Interviewer: The target is a bacterial DUF971 domain-containing protein.

Target sequence: MLTTPEQRGTPAEIRKQGGAGMTIRWQDGHASTFGARYLRGRCPCAQCVSEVTGQRLVSEEHIAPDVGIESARTVGNYALHFSFSDGHTTGIYSFDYLRRTCPCPACSGDRPAADA

Starting minibinder: GNFVIRPKDFNHPNSKTYTIPERYLRETLRRILIREVGLSEIEADRIADEADSRLVRIKIKQMIRPFVHDGKTWTIAVMKDGDYYGVNLRREN

Predicted structure:
């Protein structure tokens, strides 16, 4: 076996250097690079996703192009909590969520079954 | 700012993680807050009731709540995972 499902969602290293986005290298060998605006626009917190409908209330188009990630903190061994330069600090991003939202062509080109 | 986080950084000494079945969320959170933080019953009830109301009754999927006790800043983070909640309690200073 080359990799396991747990390795696909387990970070080996998380880094941000300079003004570029945050990069996660996963234990399965894949690397994800997330722009700050992209992450901010995909915040899963209750302010950004409706408590009632589950629909996204705040998306990337609503976020200033120059938003940055000021800091990141671990939440247990399963998530990150970010502080963004626009003052937003309410989201918890699980590593499973981060892997599912990887913007690279291979990950974003996959389509879920539309009738599910 | 710049950062690097590696798996060794998940062993933070001021952080504890719990997996709590949905039906026990409120009471288990109450007990954790009293035991681990030293909150009064009134304050522990307030935080546990907030989590129950938001996560169990209203069905939002995550909540992060900072609070201060005895001059220390804490964060409790709760995320739904199927029929369970992952709970992380961390003293920030």
């Amino acid at each position: 076996m080359l990799t396991t499902p747990e390795q696909r969602g387990t970070p080996a290293e998380i880094r941000k250097q300079g003004g570029a986005g945050m990069t996660i290298r996963w234990q399965d060998g894949h690397a994800s690079t997330f722009g700050a605006r992209y992450l901010r626009g995909r915040c899963p917190c209750a302010q950004c996703v409706s408590e009632v409908t589950g629909q996204r209330l705040v998306s990337e188009e609503h976020i200033a192009p120059d938003v940055g990630i000021e800091s990141a903190r671990t939440v247990g061994n399963y998530a990150l909590h970010f502080s963004f330069s626009d003052g937003h600090t309410t989201g918890i991003y699980s590593f499973d969520y981060l892997r599912r939202t990887c913007p690279c062509p291979a990950c974003s080109g996959d389509r879920p079954a539309a009738d599910a | 700012g710049n950062f690097v986080i590696r798996p060794k950084d998940f062993n933070h000494p001021n952080s504890k993680t719990y997996t709590i079945p949905e039906r026990y969320l409120r009471e288990t959170l109450r007990r954790i807050l009293i035991r681990e933080v030293g909150l009064s019953e009134i304050e522990a009830d307030r935080i546990a009731d907030e989590a129950d109301s938001r996560l169990v009754r209203i069905k939002i999927k995550q909540m992060i709540r900072p609070f201060v006790h005895d001059g220390k800043t804490w964060t409790i983070a709760v995320m739904k995972d199927g029929d369970y909640y992952g709970v992380n309690l961390r003293r920030e200073n």

Designer: Every structure and binding effect here is computed, not measured.

Interviewer: What do p.Pro7Phe and p.Phe10Asn do to the binder?

Designer: They are predicted to diminish binding sharply. Both sit in a loop. Phe7 gains contacts, but Asn10 gives up Phe10's packing against target Pro11, Asn77 and Phe95, while hydrogen bonding to Thr74 and Gly76. A ring at position 7 apparently cannot replace the one at 10. The starting design remains the parent sequence.

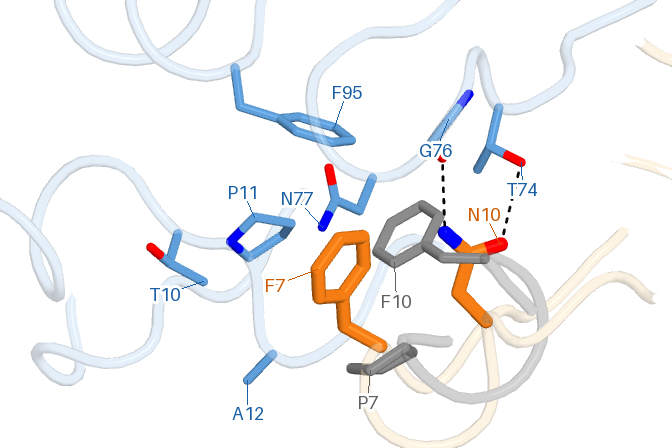
Binder p.Pro7Phe and p.Phe10Asn near target Pro11, Thr74 and Phe95, with old side chains gray, new ones orange and target residues blue. Here and below, any dashes link polar atoms that lie close in one sampled model; the text follows the consensus of the predictions, so the two can differ.

Interviewer: What about p.Val4Ile with p.Gln62Arg?

Designer: Predicted binding is greatly diminished, and no reliable complex emerges. In the parent sequence, Val4 touches target Glu13 and Arg15, while binder Gln62 fits against target Pro44, Cys45 and Ile92, hydrogen bonding to the Ile92 backbone. Arginine may be too long for that niche.

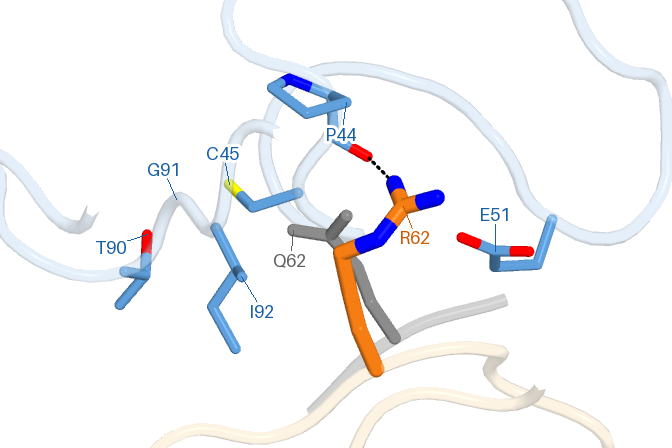
Binder p.Gln62Arg near target Pro44, Cys45 and Ile92.

Interviewer: And p.Phe10Lys with p.Ile58Tyr?

Designer: This candidate is predicted to diminish binding severely. Its placement is uncertain, but charged lysine seems a poor substitute for a ring against target Pro11 and Phe95. The binder's helical Ile58 only grazes target Glu51.

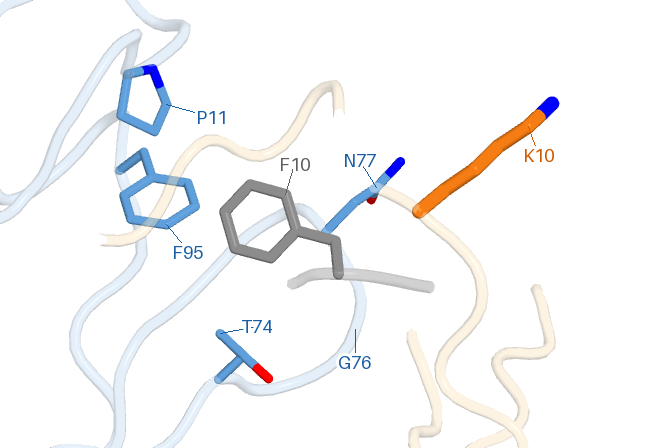
Binder p.Phe10Lys, overlaid on the parent's pose, near target Pro11 and Phe95.

Interviewer: How does p.Phe10Met with p.Ala77Gly fare?

Designer: It is predicted to diminish binding. Met10 keeps target Asn77 and Phe95 but loses Pro11 and Thr74, suggesting that a flexible hydrophobic chain only partly replaces the ring. Gly77 might also loosen its binder strand.

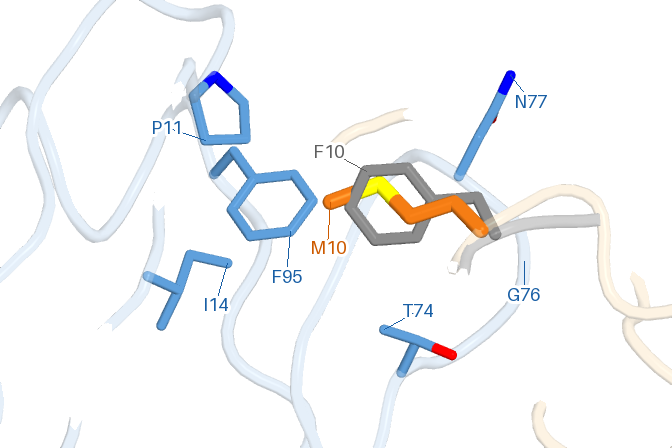
Binder p.Phe10Met near target Pro11, Asn77 and Phe95.

Interviewer: What happens with p.Asp9Gly and p.Phe10Tyr?

Designer: Modelled binding diminishes steeply, with no dependable arrangement to inspect. Tyrosine's hydroxyl may not fit where Phe10 meets target Pro11 and Phe95. Asp9 hardly reaches target Thr74, but glycine could make the loop floppier.

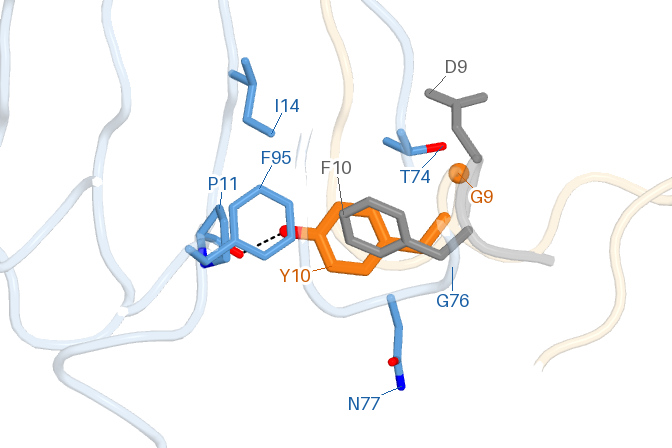
Binder p.Asp9Gly and p.Phe10Tyr near target Thr74 and Phe95.

Interviewer: And p.Asn2Gly with p.Phe10Asn?

Designer: The pair is predicted to diminish binding greatly, leaving the complex unresolved. It removes both the ring and the Asn2 side chain, which touches target Gln17 and hydrogen bonds to the Gly18 backbone. Either loss could matter.

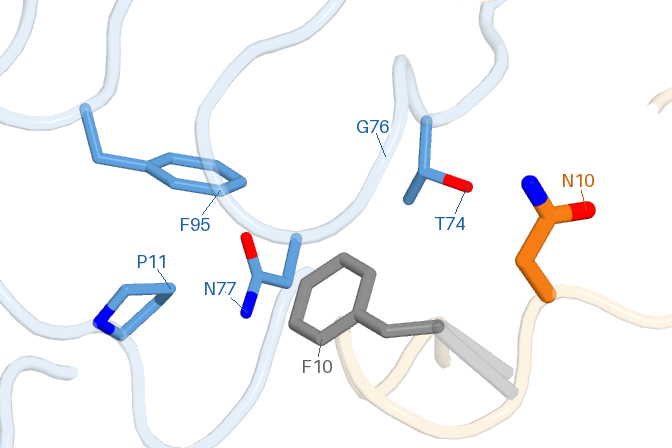
Binder p.Phe10Asn near target Pro11, Asn77 and Phe95.

Interviewer: What of p.Gln62Ser with p.Ile64Glu?

Designer: Binding is expected to diminish drastically, and the binder has no clear placement. Serine is probably too short for glutamine's hydrogen bond to target Ile92. On the same binder strand, glutamate puts a charge where Ile64 rests against target His81, Thr90 and Ile92.

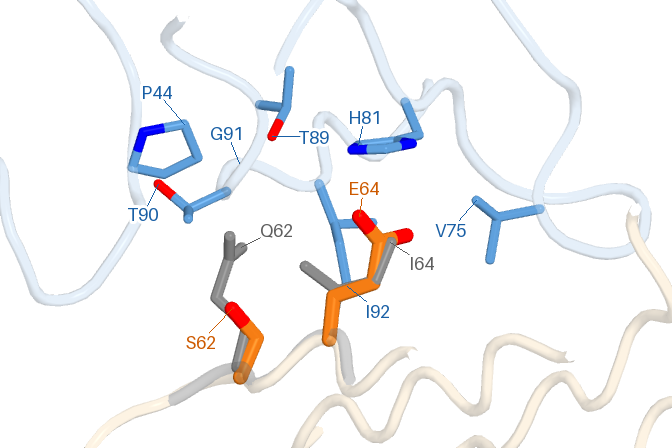
Binder p.Gln62Ser and p.Ile64Glu, overlaid on the parent's pose, near target His81 and Ile92.

Interviewer: Suppose p.Val4Phe accompanies p.Gln62Arg?

Designer: Predicted binding again diminishes sharply, without a trustworthy structure. Both Arg62 candidates fare alike, which suggests a poor fit beside target Pro44 and Ile92, although both also enlarge binder Val4.

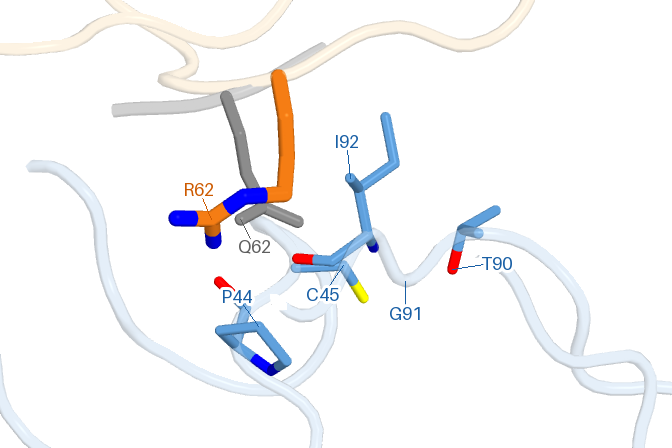
Binder p.Gln62Arg near target Pro44, Gly91 and Ile92.

Interviewer: What about p.Tyr84Thr and p.Tyr85Phe?

Designer: These are predicted to boost binding, and both join the parent sequence. Neither strand position keeps a steady contact with the target before or after, so the contacts do not explain the gain.

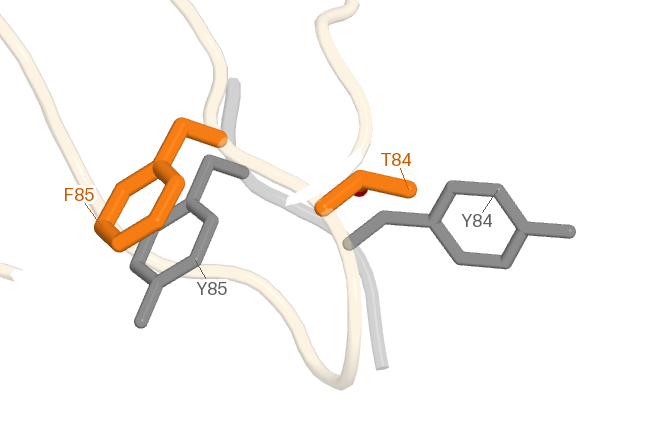
Binder p.Tyr84Thr and p.Tyr85Phe, with no target residue close enough to draw.

Interviewer: And p.Val4Thr with p.Ile58Met?

Designer: Predicted binding is essentially unchanged, so neither is kept. Thr4 retains target Glu13 but loses Arg15, and Met58 only brushes target Glu51, where Ile58 packs in this parent sequence. Those lost contacts seem dispensable.

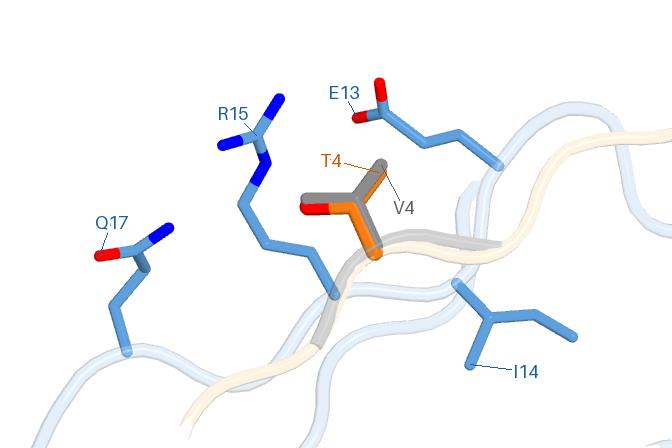
Binder p.Val4Thr near target Glu13 and Arg15.

Interviewer: How do p.Val78Tyr and p.Met79Ile compare?

Designer: They leave modelled binding about level and are not adopted. Binder position 78 skims target Ile92 either way. Its strand neighbour at 79 keeps target Tyr78 and trades Ile92 for Ser94, perhaps an even exchange.

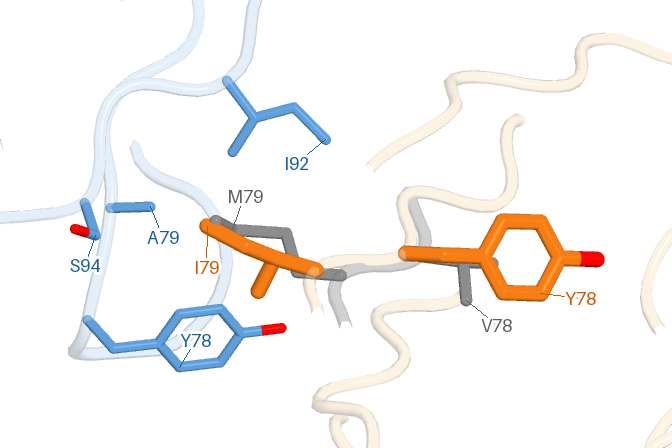
Binder p.Val78Tyr and p.Met79Ile near target Tyr78, Ile92 and Ser94.

Interviewer: What follows from p.Pro7Tyr with p.Asn88Lys?

Designer: Greatly diminished binding is predicted, with no credible docking. In the parent sequence, Pro7 meets target Ala12 and binder Asn88 meets target Val75. Losing proline could relax the loop, while lysine brings a charge toward a hydrophobic side chain.

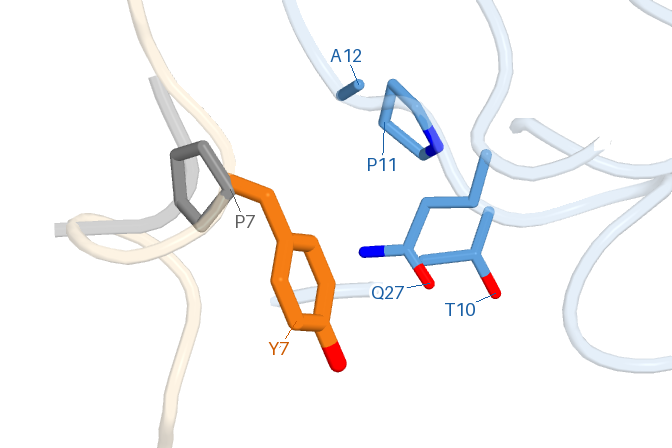
Binder p.Pro7Tyr near target Pro11 and Ala12.

Interviewer: And p.Ile5Leu with p.Ile64Glu?

Designer: Together they are predicted to diminish binding severely, and the new contacts are uncertain. Ile5 pairs its backbone with target Ile14 and touches Thr74. Leucine is a modest change there, so I suspect the charge at binder position 64, beside target Ile92, although it is not isolated.

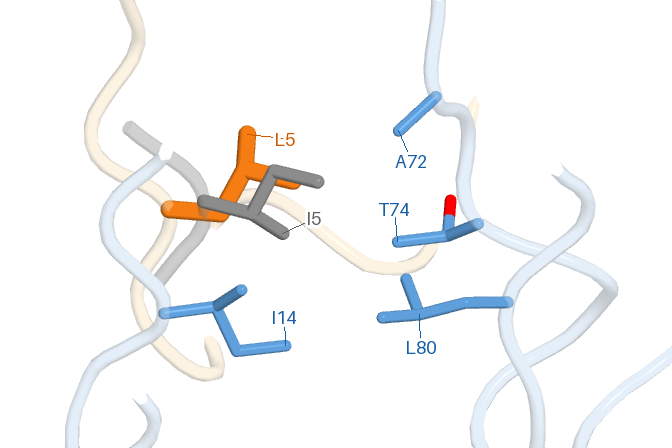
Binder p.Ile5Leu near target Ile14 and Thr74.

Interviewer: What about p.Val4Thr with p.Gly86Leu?

Designer: The prediction is a boost in binding, and both mutations enter the parent sequence. Leu86 extends from its strand onto target Tyr78, which glycine scarcely reaches. Thr4 again keeps only target Glu13. Since its earlier pairing is neutral, the added hydrophobic packing is a plausible but unproven cause.

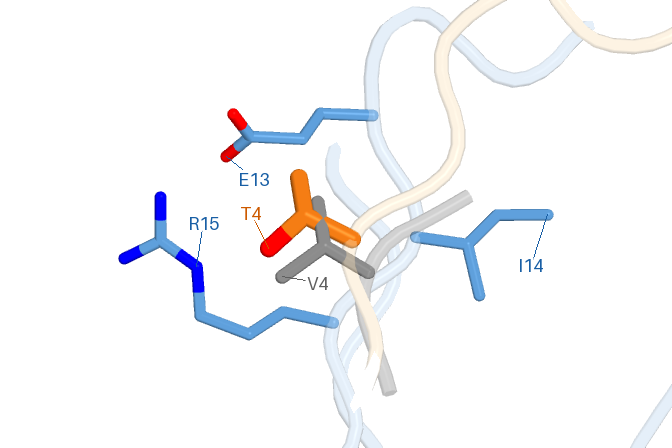
Binder p.Val4Thr near target Glu13, Ile14 and Arg15.

Interviewer: How about p.Gln62Phe and p.Ile64Leu?

Designer: Computed binding diminishes greatly. Phe62 still lies against target Pro44, Cys45 and Ile92 and adds Gly91, but cannot make glutamine's hydrogen bond. Binder Leu64 loses target Thr90. Hydrophobicity alone appears insufficient here.

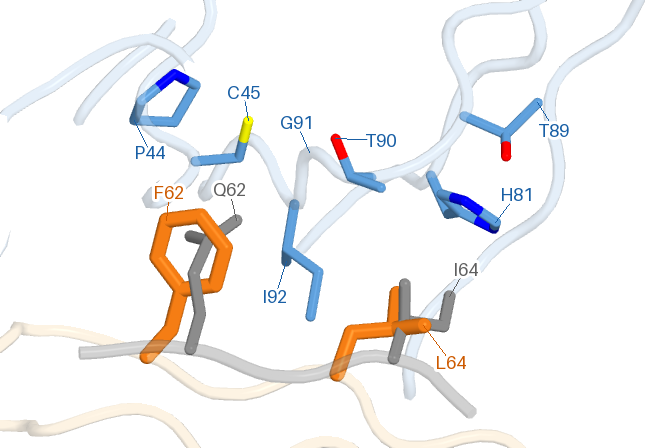
Binder p.Gln62Phe and p.Ile64Leu near target Pro44, His81 and Ile92.

Interviewer: And p.Ile58Tyr with p.Val87Lys?

Designer: They are predicted to diminish binding steeply, and no convincing complex forms. The original residues only graze target Glu51 and Tyr78, respectively, so contacts explain little. The binder's own fold might suffer.

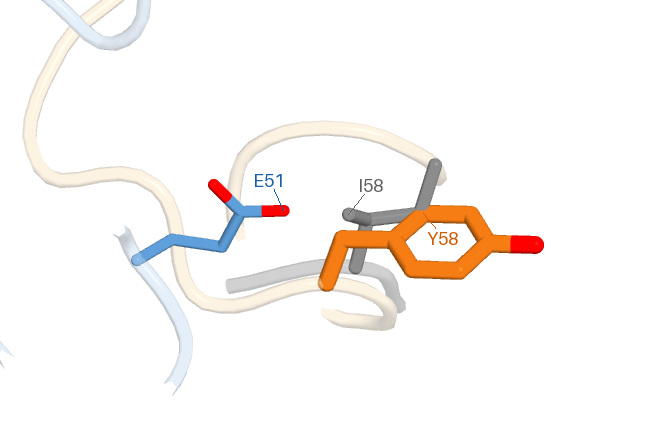
Binder p.Ile58Tyr, overlaid on the parent's pose, near target Glu51.

Interviewer: What do p.Ile5Trp and p.Val78Ile do?

Designer: This candidate is predicted to boost binding and becomes the parent sequence. Trp5 keeps the backbone hydrogen bond with target Ile14, while its packing shifts from Ile14 and Thr74 to Ala72, Arg73, Thr74 and Leu80. The broad ring probably covers this surface better. Binder Ile78, like valine, merely brushes target Ile92, but could contribute indirectly.

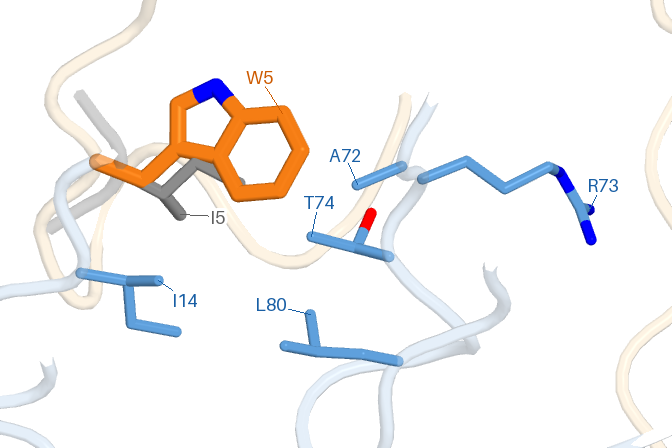
Binder p.Ile5Trp near target Ala72, Arg73, Thr74 and Leu80.

Interviewer: What about p.Lys59Ser with p.Gln62Trp?

Designer: Expected binding is drastically diminished, with no reliable geometry. Lys59, in a loop, has little contact with target Glu51. Tryptophan may crowd glutamine's niche and disrupt the hydrogen bond to target Ile92.

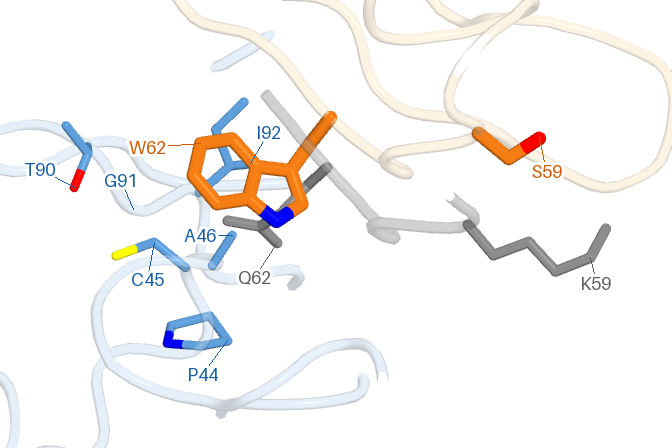
Binder p.Lys59Ser and p.Gln62Trp near target Pro44, Cys45 and Ile92.

Interviewer: And p.Lys59Leu with p.Leu86Lys?

Designer: These are predicted to diminish binding sharply, so neither stays. Leu59 packs against target Glu51, and binder Lys86 still meets target Tyr78. However, binder Ile60 loses target Glu51, and binder Gln62 loses target Pro44 and Cys45. That disturbance, or the new charge at 86, may be responsible.

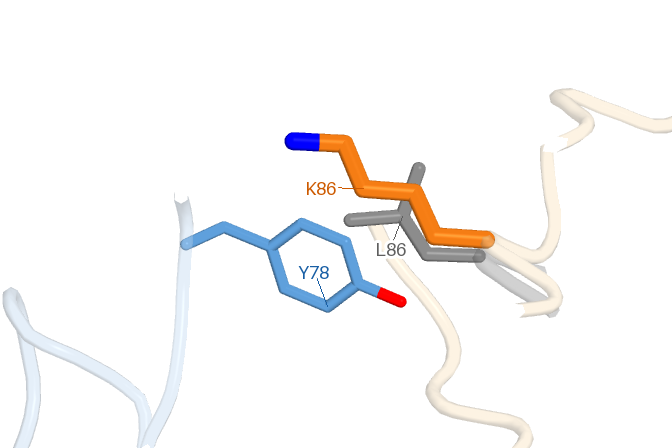
Binder p.Leu86Lys near target Tyr78.

Interviewer: Which design comes out best?

Designer: The one carrying p.Val4Thr, p.Ile5Trp, p.Val78Ile, p.Tyr84Thr, p.Tyr85Phe and p.Gly86Leu. Together they are predicted to boost binding greatly over the start, with a confidently modelled interface.

Final sequence: GNFTWRPKDFNHPNSKTYTIPERYLRETLRRILIREVGLSEIEADRIADEADSRLVRIKIKQMIRPFVHDGKTWTIAIMKDGDTFLVNLRREN

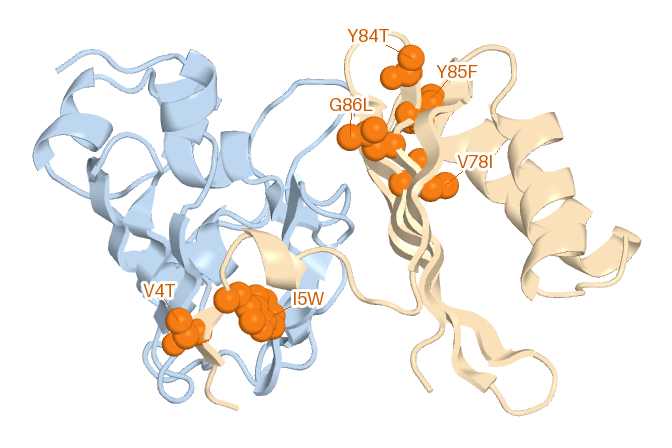
The final complex, with the target pale blue, the binder pale orange and the changed side chains as orange spheres.

Interviewer: So what does this target want from a binder?

Designer: The predictions favor a binder strand that pairs with the backbone of target Ile14 and Lys16, with tryptophan at binder position 5 reaching target Ala72 and Leu80. They favor phenylalanine at 10 against target Pro11 and Phe95, glutamine at 62 bonding to the target Ile92 backbone, isoleucine at 64 against target His81, Thr90 and Ile92, and leucine at 86 on target Tyr78. Binder Arg6 and Glu92 keep salt bridges to target Glu13 and Arg73, though no mutation tests them.

Binder position 4 tolerates threonine, and 79 tolerates isoleucine. The predictions argue against replacing Phe10 or Gln62, and against adding charge at 64 or at 86 through 88. Because the mutations all come in pairs, each single-position preference remains an inference.